# A nanobody against a putative ABC transporter ATP-binding protein

The target was a putative ATP-binding protein of an ABC transport system from Actinomycetes, and the sequence used may be one domain of it.

Target sequence: MEFACELLGVRKTYGDRPVLTDFDLRIRKGEFVVLTGASGTGKSTVLNLIGLLDAPDSGQVRILGEQAPRPRTRAANLQRRYRLGYLFQNFALIDNESVAHNLRVALTYAERGTPKRERIAQALARVGMPGAGDRRVFSLSGGEQQRVAVARLLLKPCDIVLADEPTGSLDAENREVILDLLGKLNESGKTIIVATHDDAVAERCSRVEVLCTRRPTGRNQKQ

Starting nanobody: QVQLVESGGGPVEAGGSLRLSCAASGRTEDIRRMAWFRQAPGKEREFLSVLYRKNGATSIADSVKGRFTMSRDPAKITVYLQMNGLKPEDTAVYYCAAATRRSDGPFWEPGGYDDWGQGTQVTVSS

Backbone model:
Amino acid sequence: MEFACELLGVRKTYGDRPVLTDFDLRIRKGEFVVLTGASGTGKSTVLNLIGLLDAPDSGQVRILGEQAPRPRTRAANLQRRYRLGYLFQNFALIDNESVAHNLRVALTYAERGTPKRERIAQALARVGMPGAGDRRVFSLSGGEQQRVAVARLLLKPCDIVLADEPTGSLDAENREVILDLLGKLNESGKTIIVATHDDAVAERCSRVEVLCTRRPTGRNQKQ
Amino acid sequence: QVQLVESGGGPVEAGGSLRLSCAASGRTEDIRRMAWFRQAPGKEREFLSVLYRKNGATSIADSVKGRFTMSRDPAKITVYLQMNGLKPEDTAVYYCAAATRRSDGPFWEPGGYDDWGQGTQVTVSS
């Protein structure tokens, strides 16, 4: 009830490369947590486990107080549809479709009511892109694509927001817009989990978790 | 730009406690985060703890988690490192560091900091 997610004694290996070994993490509902560490320390792996995009080799993952379902199940699909929101590095936008089309997909499982066109327009205005609905995604800058990805989060039902380097490659102005939007999502009661090394994000979070590359065995020989 | 002065070091028996202080002066409004590092003889500087000035968010290195705690004086530009259960392996020079601009390095590496104190010696006898 009080935790948004828990990783308890989690092991995860890809081939013969261990990424997580006896890993523990507990995040309370409404926290804004930064996961940080050098490249290859498992930041994206932790996000994928919480996001139900992958399963641990051993240990437990709990989402909103319940044991996480396996990724390729109907139960996992329902959790992703209604409880989990994603802001990943590649934006996950359809390049040859309009902004409005990409946002309409986010409303597929949202509550009915206000016309979809109006909700999309409002979300775009909130991210500083009023009137951009007819533009094709491939014509947008990276900063504009990131704002569209955040607008998608504003429209999608979710309790937990998972963000992988959400300010990467952004100029200072766009970075501040994205950080303000994440802060507002957190203030509304959502749990925000960000994988990043960006100090600007750390200045907005409630705590920082370092994923250490110096844990024993297997990793130090690559130095 | 920012001057940092550590204090509170000295000799201590194994199992004992010390509280280090770091007072900042100068353009302290420019500080984004402050950290504690230590350097044992012949070793590289080791990250211990960081505190972000704006919101007070902290992190502490696994090697000292449960024994060391970083805090600040909310009314002053002073950070502390409370060290409990000290071991001979904790013998080192302890440094305070501050980042005052966007740095090229992450907070757990020395390159992430622009200003450093002179260090204070902690010696733990067995």
């Amino acid at each position: 009830m009080e935790f948004a997610c828990e990783l308890l004694g989690v092991r995860k290996t890809y081939g013969d490369r261990p990424v997580l070994t006896d890993f523990d993490l507990r995040i309370r509902k409404g926290e804004f947590v930064v996961l940080t560490g050098a490249s290859g320390t498992g930041k994206s792996t932790v996000l994928n486990l919480i996001g139900l995009l992958d399963a641990p080799d051993s240990g437990q993952v709990r989402i909103l107080g319940e044991q996480a379902p396996r990724p390729r199940t109907r139960a996992a699909n329902l959790q992703r549809r209604y409880r989990l929101g994603y802001l990943f590095q590649n934006f996950a936008l359809i390049d040859n479709e309009s902004v409005a089309h990409n946002l309409r997909v986010a409303l597929t499982y949202a509550e009915r009511g206000t016309p979809k066109r109006e909700r999309i327009a409002q979300a775009l205005a909130r991210v500083g892109m009023p009137g951009a609905g007819d533009r094709r995604v491939f014509s947008l800058s990276g900063g504009e694509q990131q704002r569209v990805a955040v607008a998608r989060l504003l429209l999608k039902p979710c309790d937990i927001v998972l963000a992988d380097e959400p300010t990467g490659s952004l100029d200072a102005e766009n970075r501040e817009v994205i950080l303000d939007l994440l802060g507002k999502l957190n203030e509304s009661g959502k749990t925000i989990i960000v994988a990043t090394h960006d100090d600007a994000v750390a200045e907005r979070c409630s705590r920082v978790e370092v994923l250490c590359t110096r844990r024993p065995t297997g990793r130090n020989q690559k130095q | 730009q920012v001057q940092l002065v550590e204090s509170g070091g000295g000799p201590v028996e194994a199992g004992g406690s010390l509280r280090l202080s770091c007072a900042a002066s100068g353009r302290t409004e420019d500080i984004r985060r402050m950290a504690w590092f230590r350097q044992a003889p012949g070793k590289e500087r080791e990250f211990l703890s960081v505190l972000y000035r704006k919101n007070g968010a902290t992190s502490i290195a696994d090697s000292v988690k449960g024994r060391f705690t970083m805090s600040r004086d909310p009314a002053k530009i002073t950070v502390y490192l409370q060290m409990n259960g000290l071991k001979p392996e904790d013998t080192a020079v302890y440094y305070c560091a501050a980042a005052t601009r966007r740095s090229d390095g992450p907070f757990w590496e020395p390159g992430g900091y622009d200003d450093w104190g002179q260090g204070t010696q902690v010696t733990v006898s067995s």

The target site comprised helical residues D199, A200 and A202 to R204, strand residues T36 and R207 to V210, and loop residues G37, A38, C205, S206 and T213. Numbering runs sequentially along each chain and follows no antibody scheme.

All structures and binding outcomes here were computed rather than measured. Each candidate was made from the best design so far, the incumbent, and compared with it. The first incumbent was the starting nanobody, which could not be placed confidently on the target.

## 1. D to S at position 104

This change removed a negative charge from the binder's CDR3, where D104 had no assignable partner. The predicted outcome was essentially unchanged affinity. S104 made no consistent contact with the target, and the incumbent stayed.

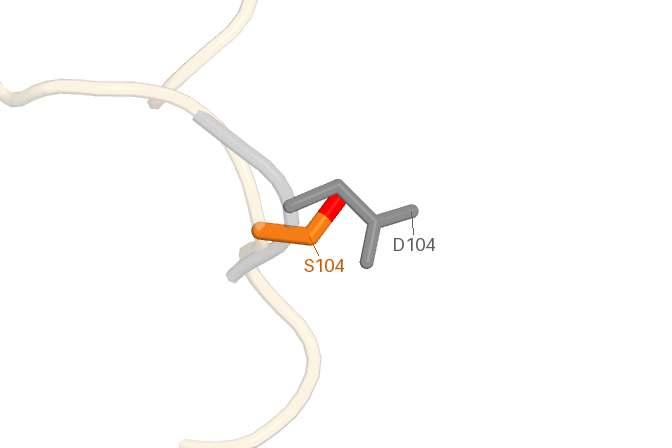
D to S at position 104, with the old side chain gray and the new one orange; target residues, blue in these close-ups, are too distant to appear. Here and below, any dashes link polar atoms that lie close in one sampled model; only those that persist from model to model count as bonds in the text.

## 2. W to Q at position 108

A large aromatic side chain in CDR3, its contacts still unknown, gave way to a flexible amide. The change was expected to impair binding and was dropped. Neither design had a reliable pose, so contacts could not explain the result, although the lost aromatic surface may have mattered.

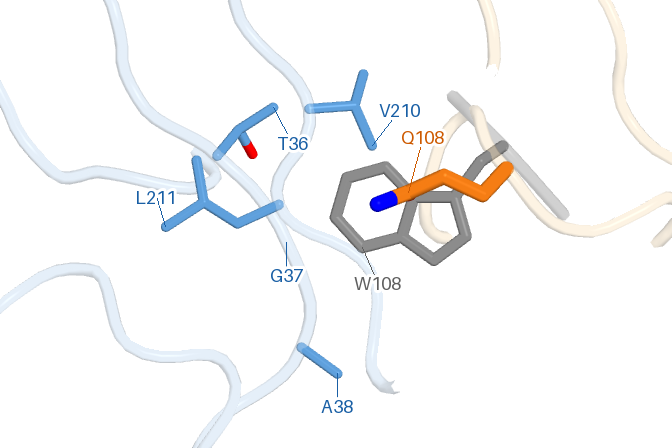
W to Q at position 108, with target T36, G37, A38, V210 and L211.

## 3. R to L at position 102 and D to S at position 104

These changes removed opposite charges from CDR3, neither with a known partner. The candidate was predicted to perform like the incumbent. Its placement remained uncertain, and neither change was kept.

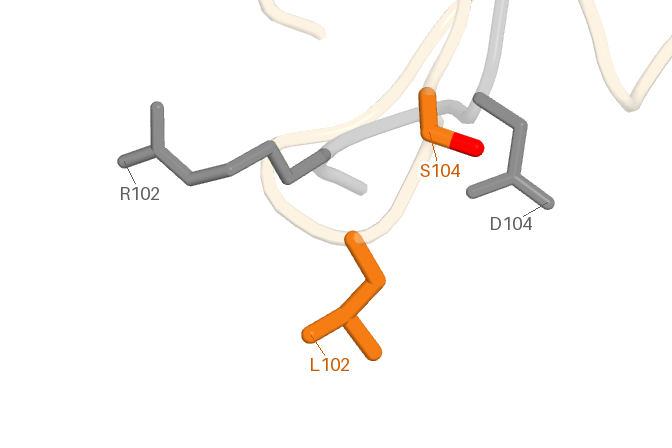
R to L at position 102 and D to S at position 104, with the old binder laid onto the new pose and no target residue near enough to draw.

## 4. A to V at position 57

The binder's A57, in CDR2, had no established contacts, and valine enlarged it by two methyl groups. The predicted outcome was a large gain of affinity, and the candidate became the incumbent.

The nanobody now had a defined pose, with V57 against target C205, S206, R207 and V208, where the helix leads into a strand. A compact, branched hydrophobic group plausibly filled space that alanine left empty. Valine's preference for an extended backbone may also have helped.

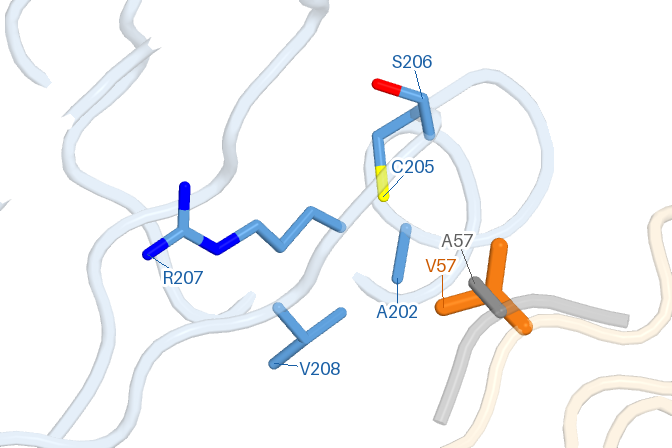
A to V at position 57, with target A202 and C205 to V208.

## 5. S to L at position 59

The binder's S59, also in CDR2, rested against target V208. Replacing it with leucine was predicted to impair binding severely, and the incumbent stayed. The model no longer settled on a pose. Although leucine and valine are chemically compatible, there may have been too little room here for the longer side chain.

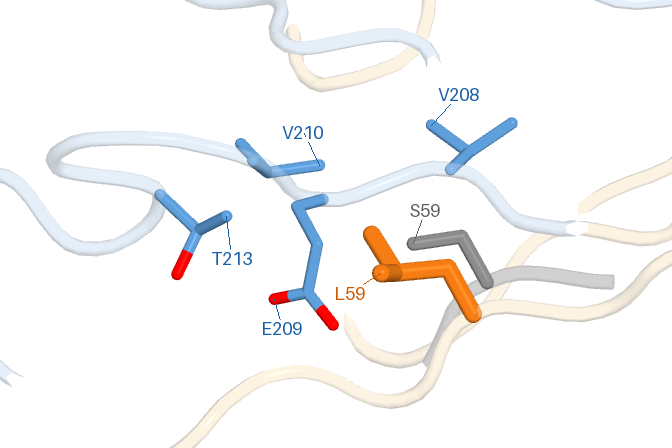
S to L at position 59, with target V208, E209, V210 and T213.

## 6. K to S at position 54 and V to T at position 57

In CDR2, K54 lay against target E203 and near the like charge of R204, while V57 covered target C205 to V208. With both replaced, the binder was predicted to fall far below the incumbent, and the pair was discarded.

No reliable pose remained. Threonine resembles valine in shape but swaps a methyl for a hydroxyl, which is costly to bury without a partner. The loss of lysine beside an acidic residue could also have been responsible.

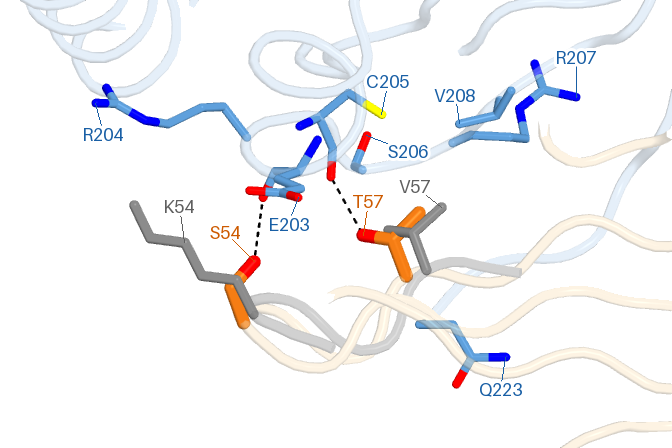
K to S at position 54 and V to T at position 57, with target E203 to V208.

## 7. D to S at position 104, with V57 present

In the incumbent's pose, the binder's D104 had no persistent target contact. For serine here, the predicted outcome was no appreciable change in affinity. S104 found no steady partner either, suggesting that the position lay outside the interface. The change was not retained.

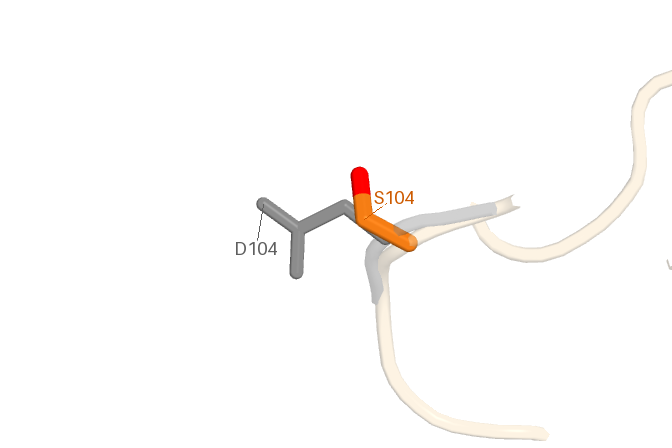
D to S at position 104, with no target residue close enough to draw.

## 8. Y to F at position 52 and S to G at position 59

The CDR2 residue Y52 hydrogen-bonded to target D199 and packed against D199 and A202, while S59 touched target V208. Trimming both side chains made little difference to predicted binding, and the incumbent stayed.

F52 lost the hydrogen bond but kept the packing and reached target E203. G59 only grazed target V208 and V210. Elsewhere, binder R32 and K65 gained salt bridges to target D199 and E209 respectively, and binder F47 met target V210. Binder R32 stopped packing on D199 and E203, and binder F107 left V208. Gains and losses may have cancelled, but neither hydroxyl appeared indispensable.

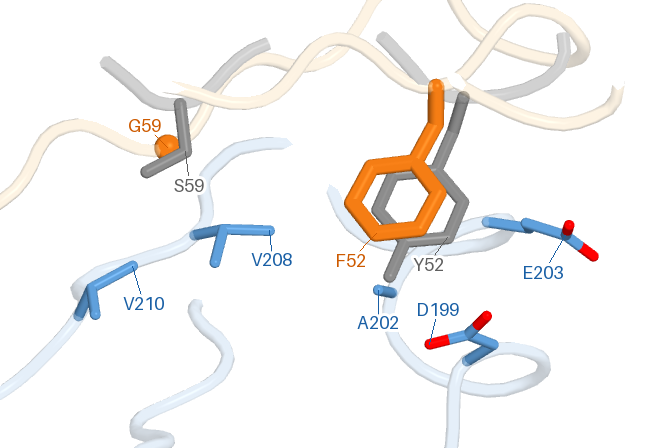
Y to F at position 52 and S to G at position 59, with target D199, A202, E203, V208 and V210.

## 9. R to K at position 32 and K to L at position 54

The binder's R32, in CDR1, packed against target D199 and E203 and formed a salt bridge with E203. Binder K54 touched E203 too, close to target R204. The candidate was predicted to underperform the incumbent and was set aside.

The pose shifted. K32 touched only D199 and moved its salt bridge there, while L54 and now Y52 packed on E203. Leucine removed the like-charge pairing with R204, but E203 lost both positive neighbours. That may have been the cost, though neither change was tested alone.

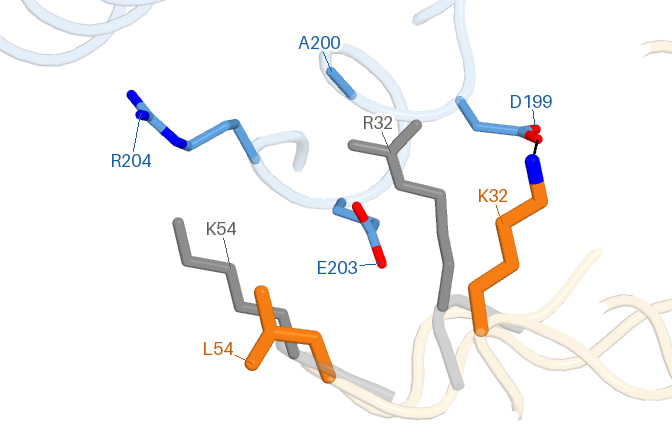
R to K at position 32 and K to L at position 54, with target D199, A200, E203 and R204.

## 10. R to K at position 32 and V to M at position 57

Here the binder's R32, partner of target D199 and E203, was changed together with V57, which sat on target C205 to V208. The predicted outcome was a large loss of affinity, and the incumbent stayed.

The candidate could not be placed with confidence. Because K32 had allowed a pose in candidate 9, suspicion fell on methionine, without proof. Its long, flexible chain may have fitted poorly where compact valine sat.

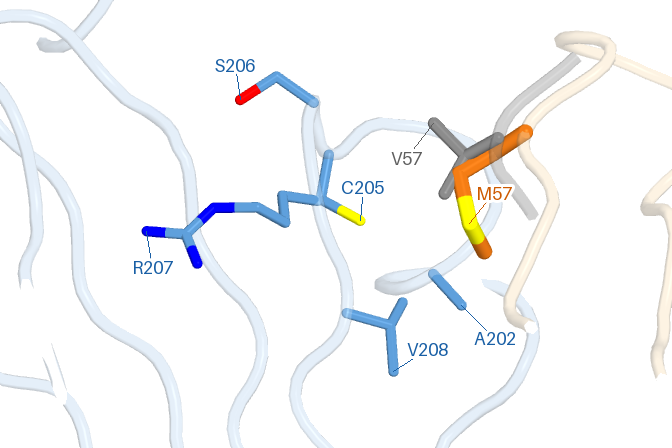
V to M at position 57, with target A202 and C205 to V208.

## 11. R to H at position 32 and N to D at position 55

Binder R32 formed a salt bridge with target E203. The CDR2 residue N55 packed on E203 and hydrogen-bonded to the backbone of target A202, E203 and C205. Together the changes were expected to weaken binding greatly, and they were rejected.

No dependable pose emerged, and either change offered a reason. Histidine is shorter than arginine and mostly uncharged. Aspartate cannot donate hydrogen bonds to backbone carbonyls as asparagine can, and it would bring negative charge close to E203.

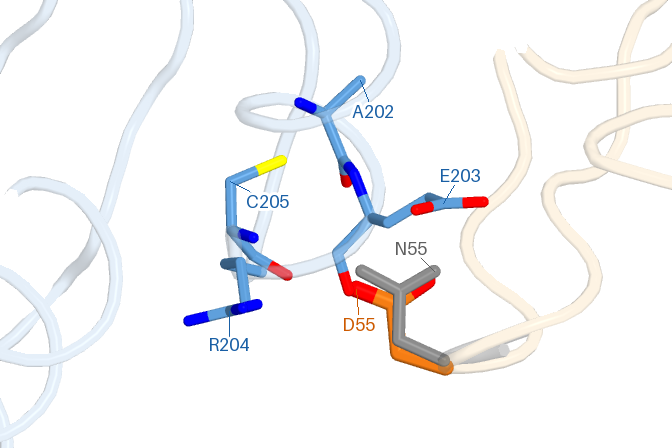
N to D at position 55, with the candidate laid onto the earlier pose beside target A202 to C205.

## 12. R to S at position 33 and Y to S at position 52

The binder's R33, in CDR1, packed on target D199 and formed a salt bridge with it. Binder Y52 hydrogen-bonded to the same aspartate and covered D199 and A202. With serine at both positions, the binder was predicted to perform far worse than the incumbent, which stayed.

The pose became uncertain. Serine was presumably too short to replace either the charge pair or the ring's packing, although their separate contributions could not be resolved.

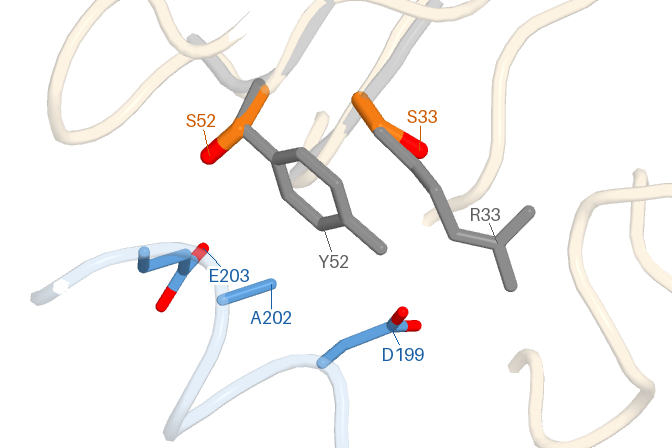
R to S at position 33 and Y to S at position 52, with the candidate laid onto the earlier pose beside target D199, A202 and E203.

## 13. V to T at position 57 and S to F at position 59

Binder V57 lay along target C205 to V208, and S59 also touched V208. The predicted outcome was a steep loss of affinity, so neither change was kept.

The model gave no trustworthy placement. Added polarity at 57, as in candidate 6, or added bulk at 59, as in candidate 5, could each have accounted for it.

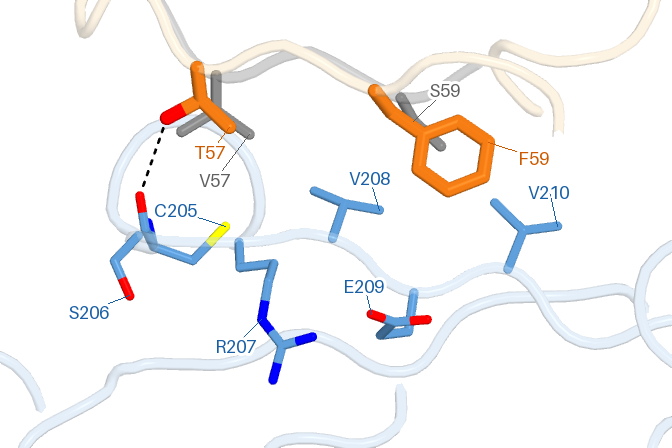
V to T at position 57 and S to F at position 59, with target C205 to V210.

## 14. D to S at position 104 and W to Y at position 108

In CDR3, D104 had no lasting target contact, whereas W108 packed against target T36, G37 and A38. The pair of changes was predicted to improve binding, and the candidate became the incumbent.

S104 still had no steady partner. Y108 packed on target T36, G37, V210 and T213 and hydrogen-bonded to the backbone of G37 and A38. Binder Y52 also gained packing on target E203, and framework K65 a salt bridge to target E209. Since the change at 104 alone had been neutral, tyrosine was the likely cause. It apparently kept the aromatic surface that glutamine lacked while offering a hydroxyl to the target's loop.

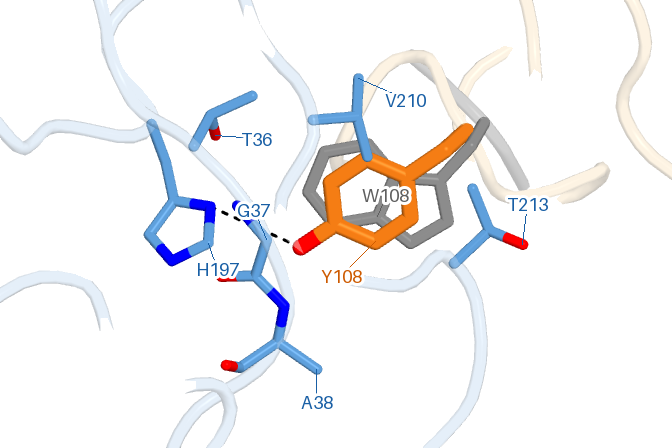
W to Y at position 108, with target T36, G37, A38, H197, V210 and T213.

## What the predictions favored

Candidate 14 was the best design overall, carrying V57, S104 and Y108. It had a confidently modelled interface and was predicted to bind far better than the starting nanobody.

Final nanobody: QVQLVESGGGPVEAGGSLRLSCAASGRTEDIRRMAWFRQAPGKEREFLSVLYRKNGVTSIADSVKGRFTMSRDPAKITVYLQMNGLKPEDTAVYYCAAATRRSSGPFYEPGGYDDWGQGTQVTVSS

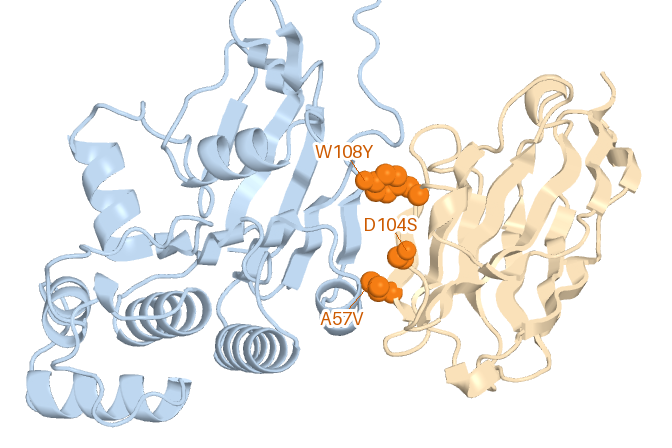
The final complex, with the target pale blue, the binder pale orange and side chains that differ from the start as orange spheres.

The predictions favored a compact hydrophobic residue at binder position 57, where valine finally packed on target C205 to R207, and tyrosine at 108 against the target's G37 and A38 backbone. Beside it, binder F107 covered target T36, V208 and V210. Position 59 appeared to need a small residue, with serine hydrogen-bonding to the backbone of target V208.

The target's acidic residues were matched by positive side chains: binder R32 with E203, R33 with D199 and K65 with E209. An aromatic ring at binder 52 and asparagine at 55 also held the helix, and K54 lay against E203, although evidence for these positions came only from paired changes or modelled contacts. Position 104 seemed indifferent to the choice of aspartate or serine.

The predictions argued against bulk at 59 and, in the starting design, glutamine at 108. Less certainly, they disfavored polar or long side chains at 57, an acid at 55, and removing positive charge or aromatic packing around target D199 and E203.